Scientist: A glutamate on one target helix meets both chains of this antibody Fv. The target is a plasmid stabilization system protein from Actinomycetes.

Target sequence: MNWHVSRSPHTIDAILGLPVEAQLALLDLIEALEVDPYAVSEPYGIDDKITRQASFGEHGLLVMLVNPLTSRITPLSFMWTG

Starting design: VH: QVQLQESGPGLVKPSETLSLTCTVSGFSESYLLVHWVRQAPGKGLEWLGVINWSGNTYYNTPFTSRLTISVDTSKNQFSLKLSSVTAADTAVYYCARLSYRNNPHWGQGTLVTVSS VL: EIVLTQSPDFQSVTPKEKVTITCRASQSVILYLHWYQQKPDQSPKLLIKHKIFLASGIPSRFSGSGSGTDFTLTINSLEAEDAATYYCQQKDSSPWTFGQGTKLEIK

Predicted starting complex, target first:
Amino acid sequence: MNWHVSRSPHTIDAILGLPVEAQLALLDLIEALEVDPYAVSEPYGIDDKITRQASFGEHGLLVMLVNPLTSRITPLSFMWTG
Amino acid sequence: QVQLQESGPGLVKPSETLSLTCTVSGFSESYLLVHWVRQAPGKGLEWLGVINWSGNTYYNTPFTSRLTISVDTSKNQFSLKLSSVTAADTAVYYCARLSYRNNPHWGQGTLVTVSS
Amino acid sequence: EIVLTQSPDFQSVTPKEKVTITCRASQSVILYLHWYQQKPDQSPKLLIKHKIFLASGIPSRFSGSGSGTDFTLTINSLEAEDAATYYCQQKDSSPWTFGQGTKLEIK
């Protein structure tokens, strides 16, 4: 089964609140995460195997929960410094 | 700039395995996803599956028993194998890198005919 | 699986007219709804990404609209070069699917 990045109303609102450049870069990251989150992310802080970070575009950082039991990915924050 | 090129035999006999290669250049390893899509003559586009650089795949449901997509990182090559082919597998086969941030890149396509 | 049903399957159109093509999804599509153009013997070409954004190099006569389950591709003033088959695609839910296609030809 492939992975699924949550598309809750809160998550969608956060994505749509980013600049267009960031939204497009994030769509690329989300697709890559849904194939293999471990190939495109790193531990966020201490490696608890769950809390991870991934960059998108030149200025974006996603922090998320990666749950291997459910194959679900829950975004926690989107940061764009550009 | 990402470039993709399909190659492989144009004719395959029924019940045999169709085998294609997609050579990719000009990519960033972090986000490279290669999709395989086919199109039977006069028909619409049919997504087959996707693979990343680490070899993780996801296949369209009708193909899960017959389709294998793989990568050889030493050659920058992605491969598609479709076993037990019939005339229904006759199609143009594309590999593609689909990116929203950057322009999408499609290979030129290669026609594979399944014929006795 | 999200099934995408396009309408019409085929349309013969006059240059300079406005053309609309619809794509109806069996379930809601939120992020990944795209439109492709394909001319004979060519690879598919992305027209509209993320529902409404023109892909690079696409003329402004093309536009996308819609949300939820109902999406529309519009060509505001058809040109002869727009004769092609058009596909919608979703990548919101696996497996990723295309609509069956809409063929436009010039009268």
């Amino acid at each position: 089964m492939n992975w699924h990045v949550s598309r809750s109303p809160h998550t969608i609102d956060a994505i749509l609140g980013l600049p267009v450049e960031a939204q497009l870069a994030l769509l690329d990251l989300i697709e890559a995460l849904e194939v293999d989150p471990y190939a495109v992310s790193e531990p966020y802080g201490i490696d608890d195997k769950i809390t991870r970070q991934a960059s998108f575009g030149e200025h974006g950082l996603l922090v998320m929960l990666v749950n291997p039991l459910t194959s679900r990915i829950t975004p926690l924050s989107f940061m764009w410094t550009g | 700039q990402v470039q993709l090129q399909e190659s492989g035999p144009g004719l395959v006999k029924p019940s045999e395995t169709l085998s294609l290669t997609c050579t990719v250049s000009g990519f960033s390893e972090s986000y490279l996803l290669v999709h395989w899509v086919r199109q039977a003559p006069g028909k619409g586009l049919e997504w087959l599956g996707v693979i990343n650089w680490s070899g993780n795949t996801y296949y369209n449901t009708p193909f899960t028993s017959r389709l294998t997509i793989s990568v050889d990182t030493s050659k920058n090559q992605f491969s598609l194998k479709l076993s037990s082919v019939t005339a229904a597998d006759t199609a143009v086969y594309y590999c593609a890198r689909l990116s929203y941030r950057n322009n999408p890149h499609w290979g030129q396509g290669t026609l594979v005919t399944v014929s006795s | 699986e999200i099934v995408l049903t396009q309408s019409p399957d085929f349309q013969s159109v006059t240059p300079k007219e406005k053309v609309t093509i619809t794509c109806r999804a069996s379930q809601s599509v939120i992020l990944y709804l795209h439109w492709y153009q394909q001319k004979p013997d060519q690879s598919p070409k992305l027209l509209i990404k993320h529902k409404i954004f023109l892909a690079s190099g696409i003329p402004s006569r093309f536009s996308g609209s819609g949300s939820g389950t109902d999406f529309t591709l519009t060509i505001n003033s058809l040109e002869a070069e727009d004769a092609a088959t058009y596909y919608c695609q979703q990548k919101d839910s696996s497996p990723w699917t295309f609509g069956q296609g809409t063929k436009l030809e010039i009268k």

Colleague: That is target Glu31, which hydrogen-bonds to VH His35 and forms a salt bridge with VL Lys91. Numbering is sequential along each chain, and residues without VH or VL are the target's. All structures and binding effects here are computed, not measured.

Scientist: How would VH p.Tyr100Arg with VL p.Tyr32Arg change engagement with the target?

Colleague: They greatly weaken predicted engagement. VH Tyr100 lies against Leu24 and Leu27, and VL Tyr32 against Leu27 and Ile30. Charges may suit this hydrophobic patch poorly, but the variant cannot be placed reliably. The starting design stays.

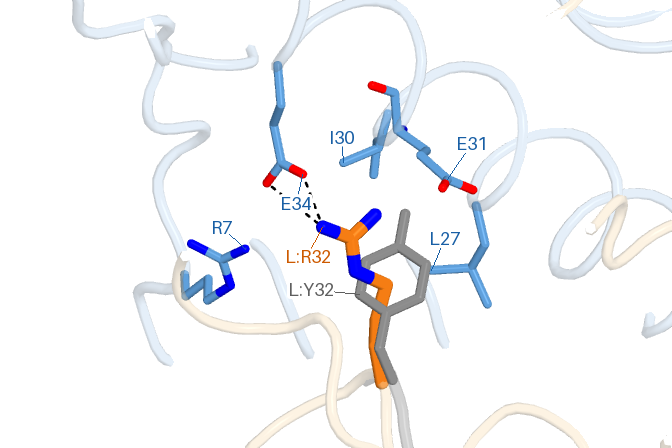
VL p.Tyr32Arg near Leu27, Ile30 and Glu31, with the old side chain gray, the new orange and target residues blue. Here and below, any dashes link polar atoms that lie close in one sampled model; only those that persist from model to model count as bonds in the text.

Scientist: Suppose VH p.Tyr58Asn were present. Would this become a poorer binder?

Colleague: No, a better one by prediction, and it becomes the best design so far. The CDR-H2 tyrosine rests on Asn2, whereas asparagine hydrogen-bonds to the Glu34 backbone. That bond may explain the gain, although VL Asp92 loses its salt bridge with Arg7.

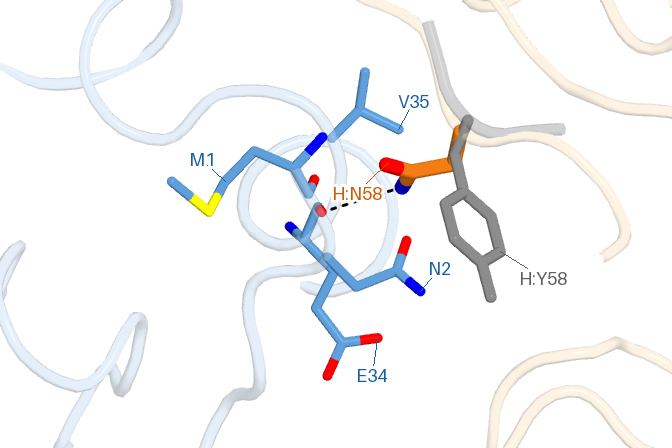
VH p.Tyr58Asn near Asn2 and Glu34.

Scientist: Adding VH p.Asn52Tyr and VH p.Arg101Tyr to that design, is binding stronger or weaker?

Colleague: Neither; it is predicted about equal, so both are dropped. VH Tyr52 spreads over Val35, Asp36, Ala39 and Val40, while VH Ser54 takes over hydrogen bonding to Asp36. VH Tyr101 trades the Glu58 salt bridge for a hydrogen bond to Glu21. These exchanges may cancel.

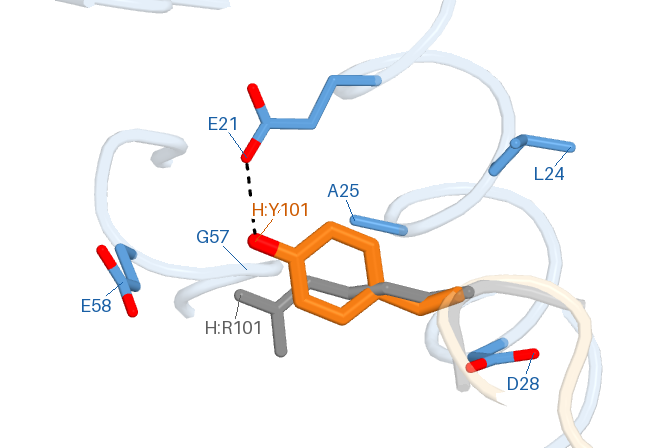
VH p.Arg101Tyr near Glu21, Ala25 and Glu58.

Scientist: How would VH p.Tyr100Asn change engagement?

Colleague: Modelled engagement hardly changes, so tyrosine stays. This CDR-H3 asparagine keeps the Leu27 contact and its backbone bond to Asp28, adding hydrogen bonds to Asp28 and Glu31. These may only repay the cost of shedding water.

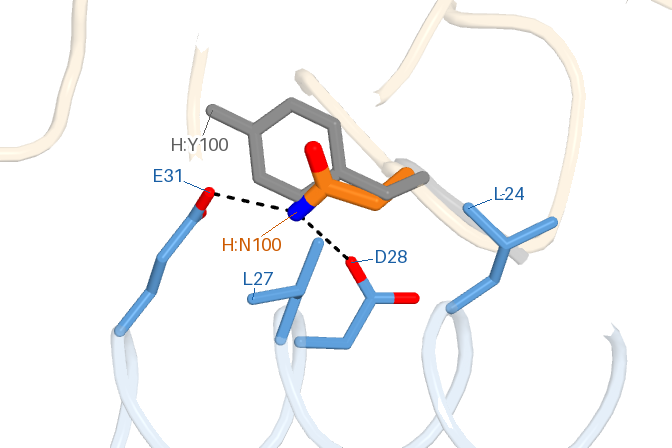
VH p.Tyr100Asn near Leu27, Asp28 and Glu31.

Scientist: Suppose VL p.Phe53Trp were present. Would binding suffer?

Colleague: No, it is expected to be about as good, and phenylalanine stays. Either CDR-L2 ring sits against Val20, so the larger one seems to add little.

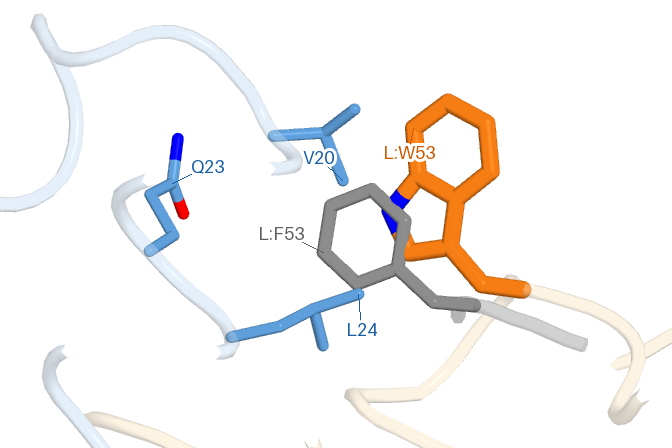
VL p.Phe53Trp near Val20, Gln23 and Leu24.

Scientist: Pick the word for VH p.Leu33Trp with VH p.Tyr100Trp: stronger or weaker?

Colleague: Far weaker, by prediction, so neither is kept. VH Leu33 in CDR-H1 fits against Glu31, Ala32 and Val35, and VH Tyr100 against Leu27. Two tryptophans may crowd the helix, but there is no dependable pose to show it.

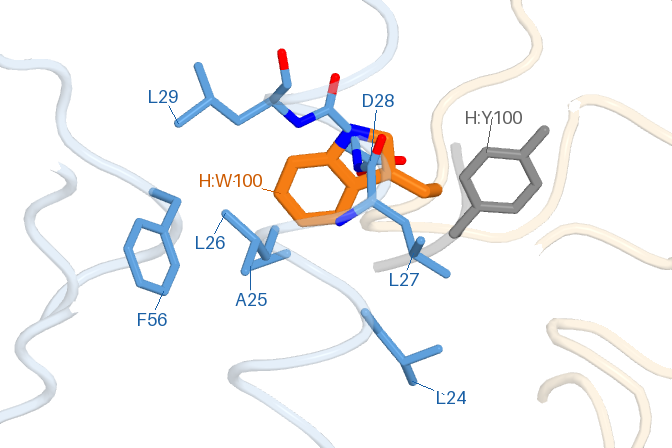
VH p.Tyr100Trp, laid onto the earlier design's pose, near Leu27 and Asp28.

Scientist: What would VH p.Val50Glu do to engagement?

Colleague: It weakens computed engagement, so valine stays. Both side chains touch Val35, but glutamate brings a negative charge close to Glu31. Repulsion is a plausible cause.

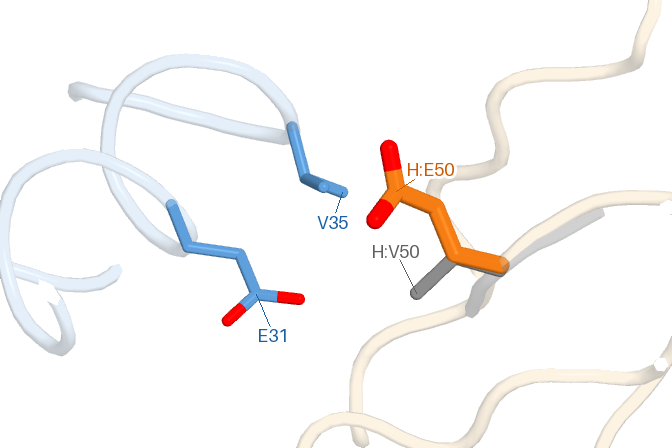
VH p.Val50Glu near Glu31 and Val35.

Scientist: Suppose VL p.Ile30Asn and VL p.Lys91Val were present. A poorer binder?

Colleague: Yes, predicted poorer, and both are dropped. VL Asn30 still touches Ile12, though with a polar group, and VL Val91 gives up the Glu31 salt bridge and only grazes Arg7. Either could be responsible.

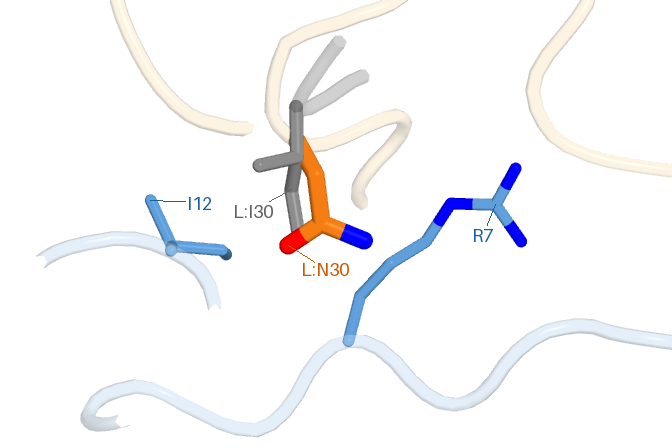
VL p.Ile30Asn near Arg7 and Ile12.

Scientist: Stronger or weaker with VH p.Tyr31Gly and VH p.Leu33Phe?

Colleague: Much weaker in the model, so neither stays. Glycine loses the tyrosine's contacts with Asp28, Leu29, Ala32 and Val40, and VH Phe33 no longer reaches Glu31. Hydrogen bonds from VH Asn52 and VH Asn58 also disappear, suggesting a wider disturbance.

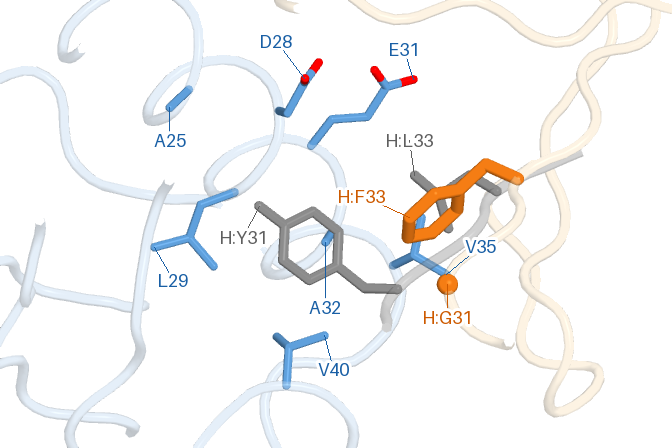
VH p.Tyr31Gly and VH p.Leu33Phe near Glu31, Ala32, Val35 and Val40.

Scientist: How would VH p.Ser99Lys with VL p.Lys49Leu change engagement?

Colleague: Predicted engagement stays about level, and neither is adopted. VH Lys99 leans on Asp28, losing serine's hydrogen bond without forming a salt bridge. In the framework, VL Leu49 touches Leu24 as lysine does. New salt bridges elsewhere, to Glu21 and Arg7, may compensate.

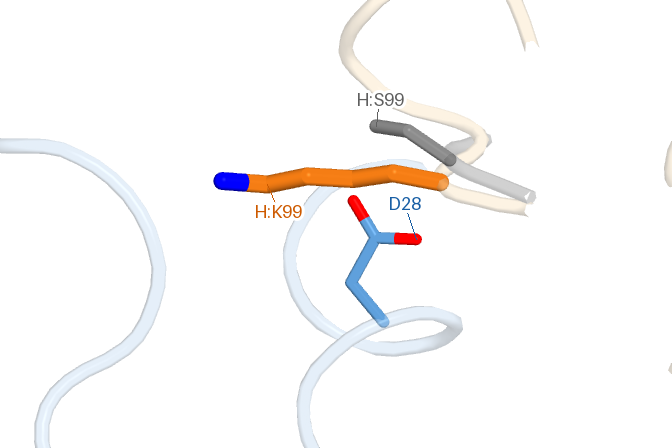
VH p.Ser99Lys near Asp28.

Scientist: Would VH p.Tyr100His make a poorer binder?

Colleague: No, about as good by computation, so tyrosine remains. Histidine keeps the Leu27 contact and backbone bond, touches Leu24 and adds a hydrogen bond to Asp28. As with asparagine, extra polar bonding brings no evident benefit.

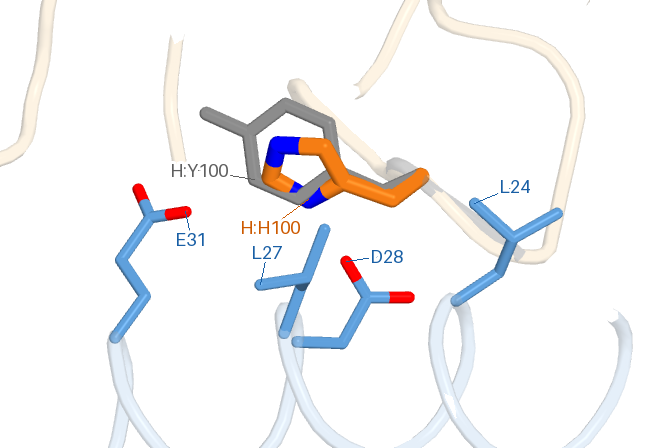
VH p.Tyr100His near Leu24, Leu27 and Asp28.

Scientist: Pick the word for VL p.Lys49Leu with VL p.Trp96Arg: stronger or weaker?

Colleague: Neither; predicted binding is similar, and the pair is left out. VL Leu49 again meets Leu24. In CDR-L3, arginine replaces tryptophan's packing against Glu31 with a salt bridge, but VL Lys91 switches from Glu31 to Glu34 and nears the positive Arg7. Glu31 seems merely to change partners.

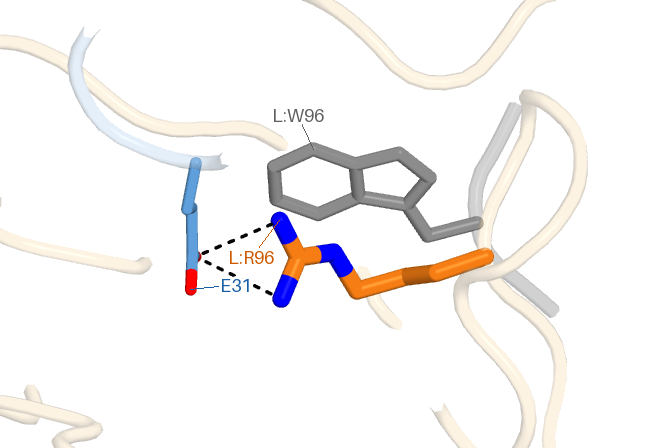
VL p.Trp96Arg near Glu31.

Scientist: How would VH p.Val50Tyr change engagement?

Colleague: It sharply weakens modelled engagement, so valine stays. The ring still touches Val35, but VH Asn52 loses its hydrogen bond to Asp36, and VH Asn56 its packing there. Together with the glutamate variant, this suggests a position suited to something small and neutral.

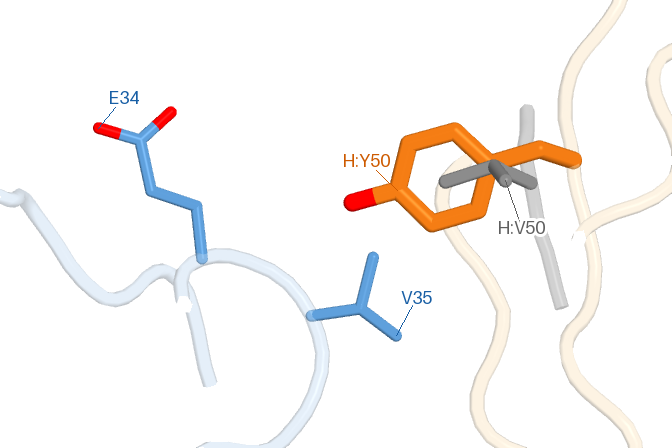
VH p.Val50Tyr near Glu34 and Val35.

Scientist: Suppose VH p.Tyr31Ile and VH p.Tyr100Lys were present. Would binding be poorer?

Colleague: Yes, by prediction, and both are dropped. VH Ile31 only brushes Ala32 and Val40, while VH Lys100 loses the Leu27 contact and its backbone bond to Asp28. Looser contact along the helix probably matters, but the two effects cannot be separated.

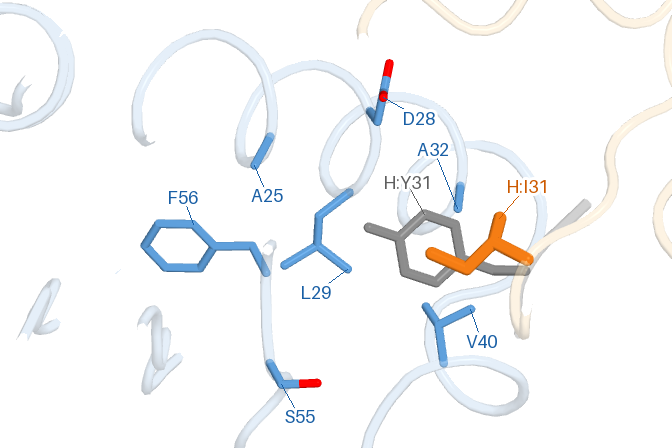
VH p.Tyr31Ile near Asp28, Leu29, Ala32 and Val40.

Scientist: Stronger or weaker with VH p.Ser54Arg and VL p.Tyr32Phe?

Colleague: Stronger in the prediction, and both join VH p.Tyr58Asn in the best design so far. Where serine scarcely reaches the target, VH Arg54 forms a salt bridge with Asp36 and lies against Ala39. VL Phe32 keeps Leu27 and Ile30 but loses the hydroxyl's hydrogen bonding. The bridge is a plausible source of the gain, though neither mutation appears alone.

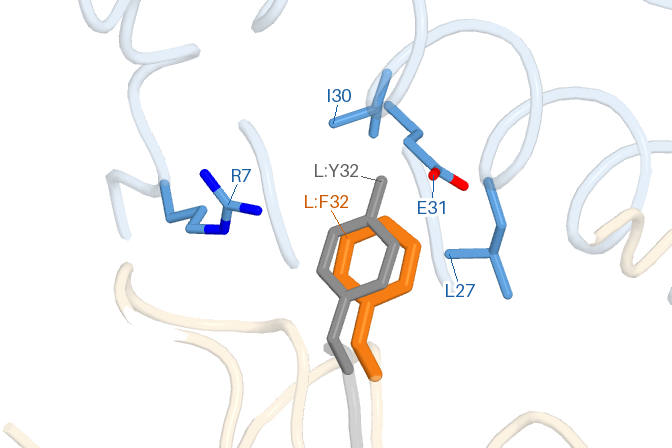
VL p.Tyr32Phe near Leu27, Ile30 and Glu31.

Scientist: How would VH p.Leu33His with VH p.Ser99Ile change that design's engagement?

Colleague: Computed engagement falls steeply, so neither is kept. Histidine retains Val35 but loses Glu31 and Ala32. Isoleucine touches Glu31 and cannot make serine's hydrogen bond to Asp28. Putting a polar group where leucine fits, and a nonpolar one beside acids, may mismatch both sites.

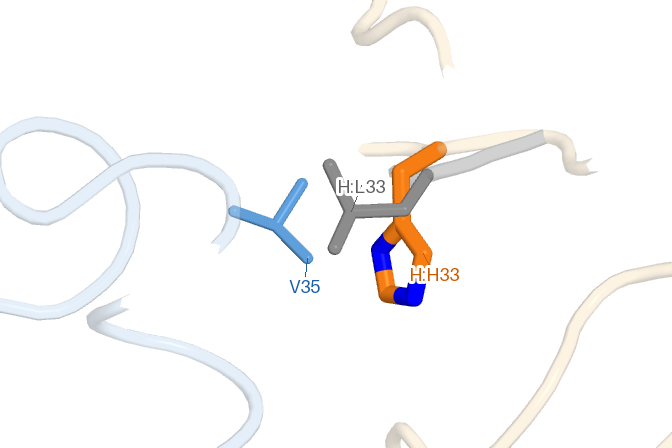
VH p.Leu33His near Val35, with the old binder laid onto the new pose.

Scientist: Suppose VH p.Leu33Phe came by itself. A poorer binder?

Colleague: Yes, predicted far poorer, so leucine stays. The ring touches Glu31 and Ala32 but loses Val35. Hydrophobicity alone seems insufficient: every ring tried here accompanies a large predicted loss, pointing to leucine's shape.

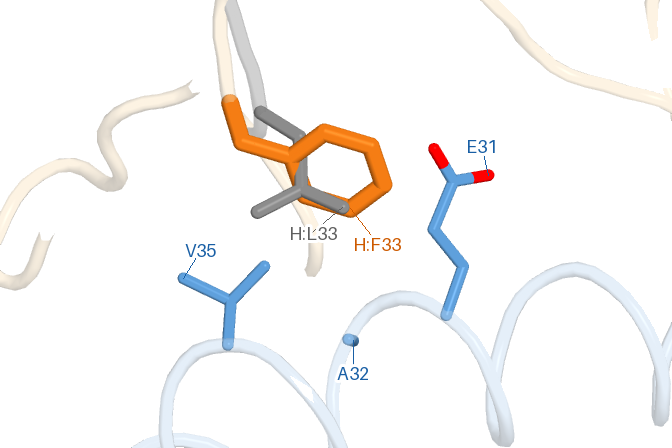
VH p.Leu33Phe near Glu31, Ala32 and Val35.

Scientist: Pick the word for VH p.Tyr31Gly with VL p.Ile30Phe: stronger or weaker?

Colleague: Neither; expected binding is about equal, and the pair is not adopted. VH Tyr31 now rests only on Val40, so glycine may have little to lose. VL Phe30 keeps Ile12 and adds Arg7, perhaps compensating.

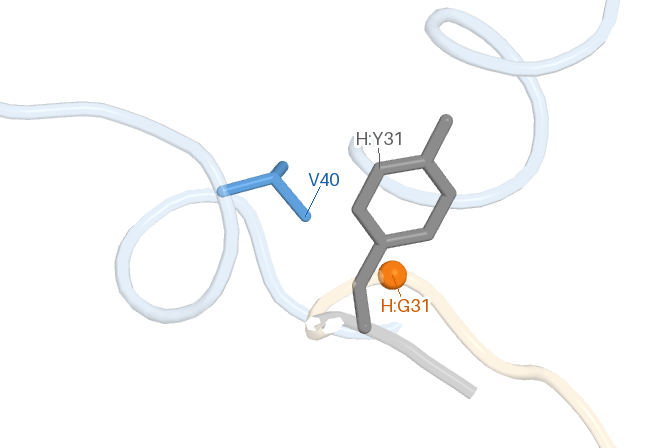
VH p.Tyr31Gly near Val40.

Scientist: Which design comes out best overall?

Colleague: The one carrying VH p.Ser54Arg, VH p.Tyr58Asn and VL p.Tyr32Phe. It is predicted to bind better than the start, with a confidently modelled interface.

Final design: VH: QVQLQESGPGLVKPSETLSLTCTVSGFSESYLLVHWVRQAPGKGLEWLGVINWRGNTNYNTPFTSRLTISVDTSKNQFSLKLSSVTAADTAVYYCARLSYRNNPHWGQGTLVTVSS VL: EIVLTQSPDFQSVTPKEKVTITCRASQSVILFLHWYQQKPDQSPKLLIKHKIFLASGIPSRFSGSGSGTDFTLTINSLEAEDAATYYCQQKDSSPWTFGQGTKLEIK

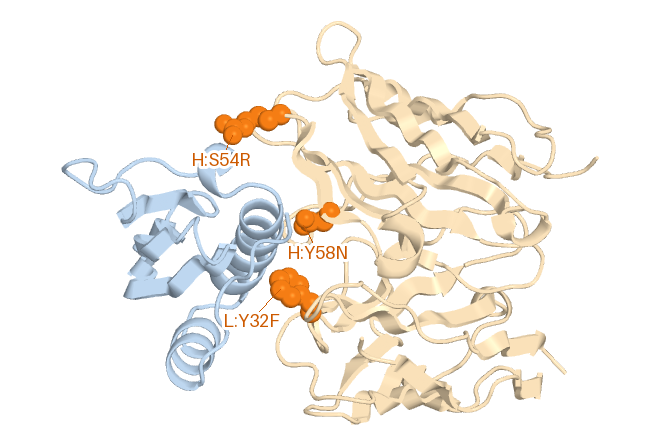
The final complex, with the target pale blue, the binder pale orange and side chains that differ from the start as orange spheres.

Scientist: So what does this target want from a binder?

Colleague: The predictions favor aliphatic side chains against Val35: leucine at VH 33 and valine at VH 50. They favor positive or hydrogen-bonding partners for the acidic helix face, with VH Ser99 at Asp28, VH His35 and VL Lys91 at Glu31, and VH Arg54 at Asp36. VH Asn58, bonding to the Glu34 backbone, is the only gain traced to a single mutation.

Around Leu27, they favor keeping the surface covered: phenylalanine serves at VL 32, and tyrosine, histidine or asparagine at VH 100. They argue against rings at VH 33 and bulk or negative charge at VH 50. On the weaker evidence of paired mutations, they also discourage long positive side chains at VH 100 and leaving Glu31 without a salt bridge.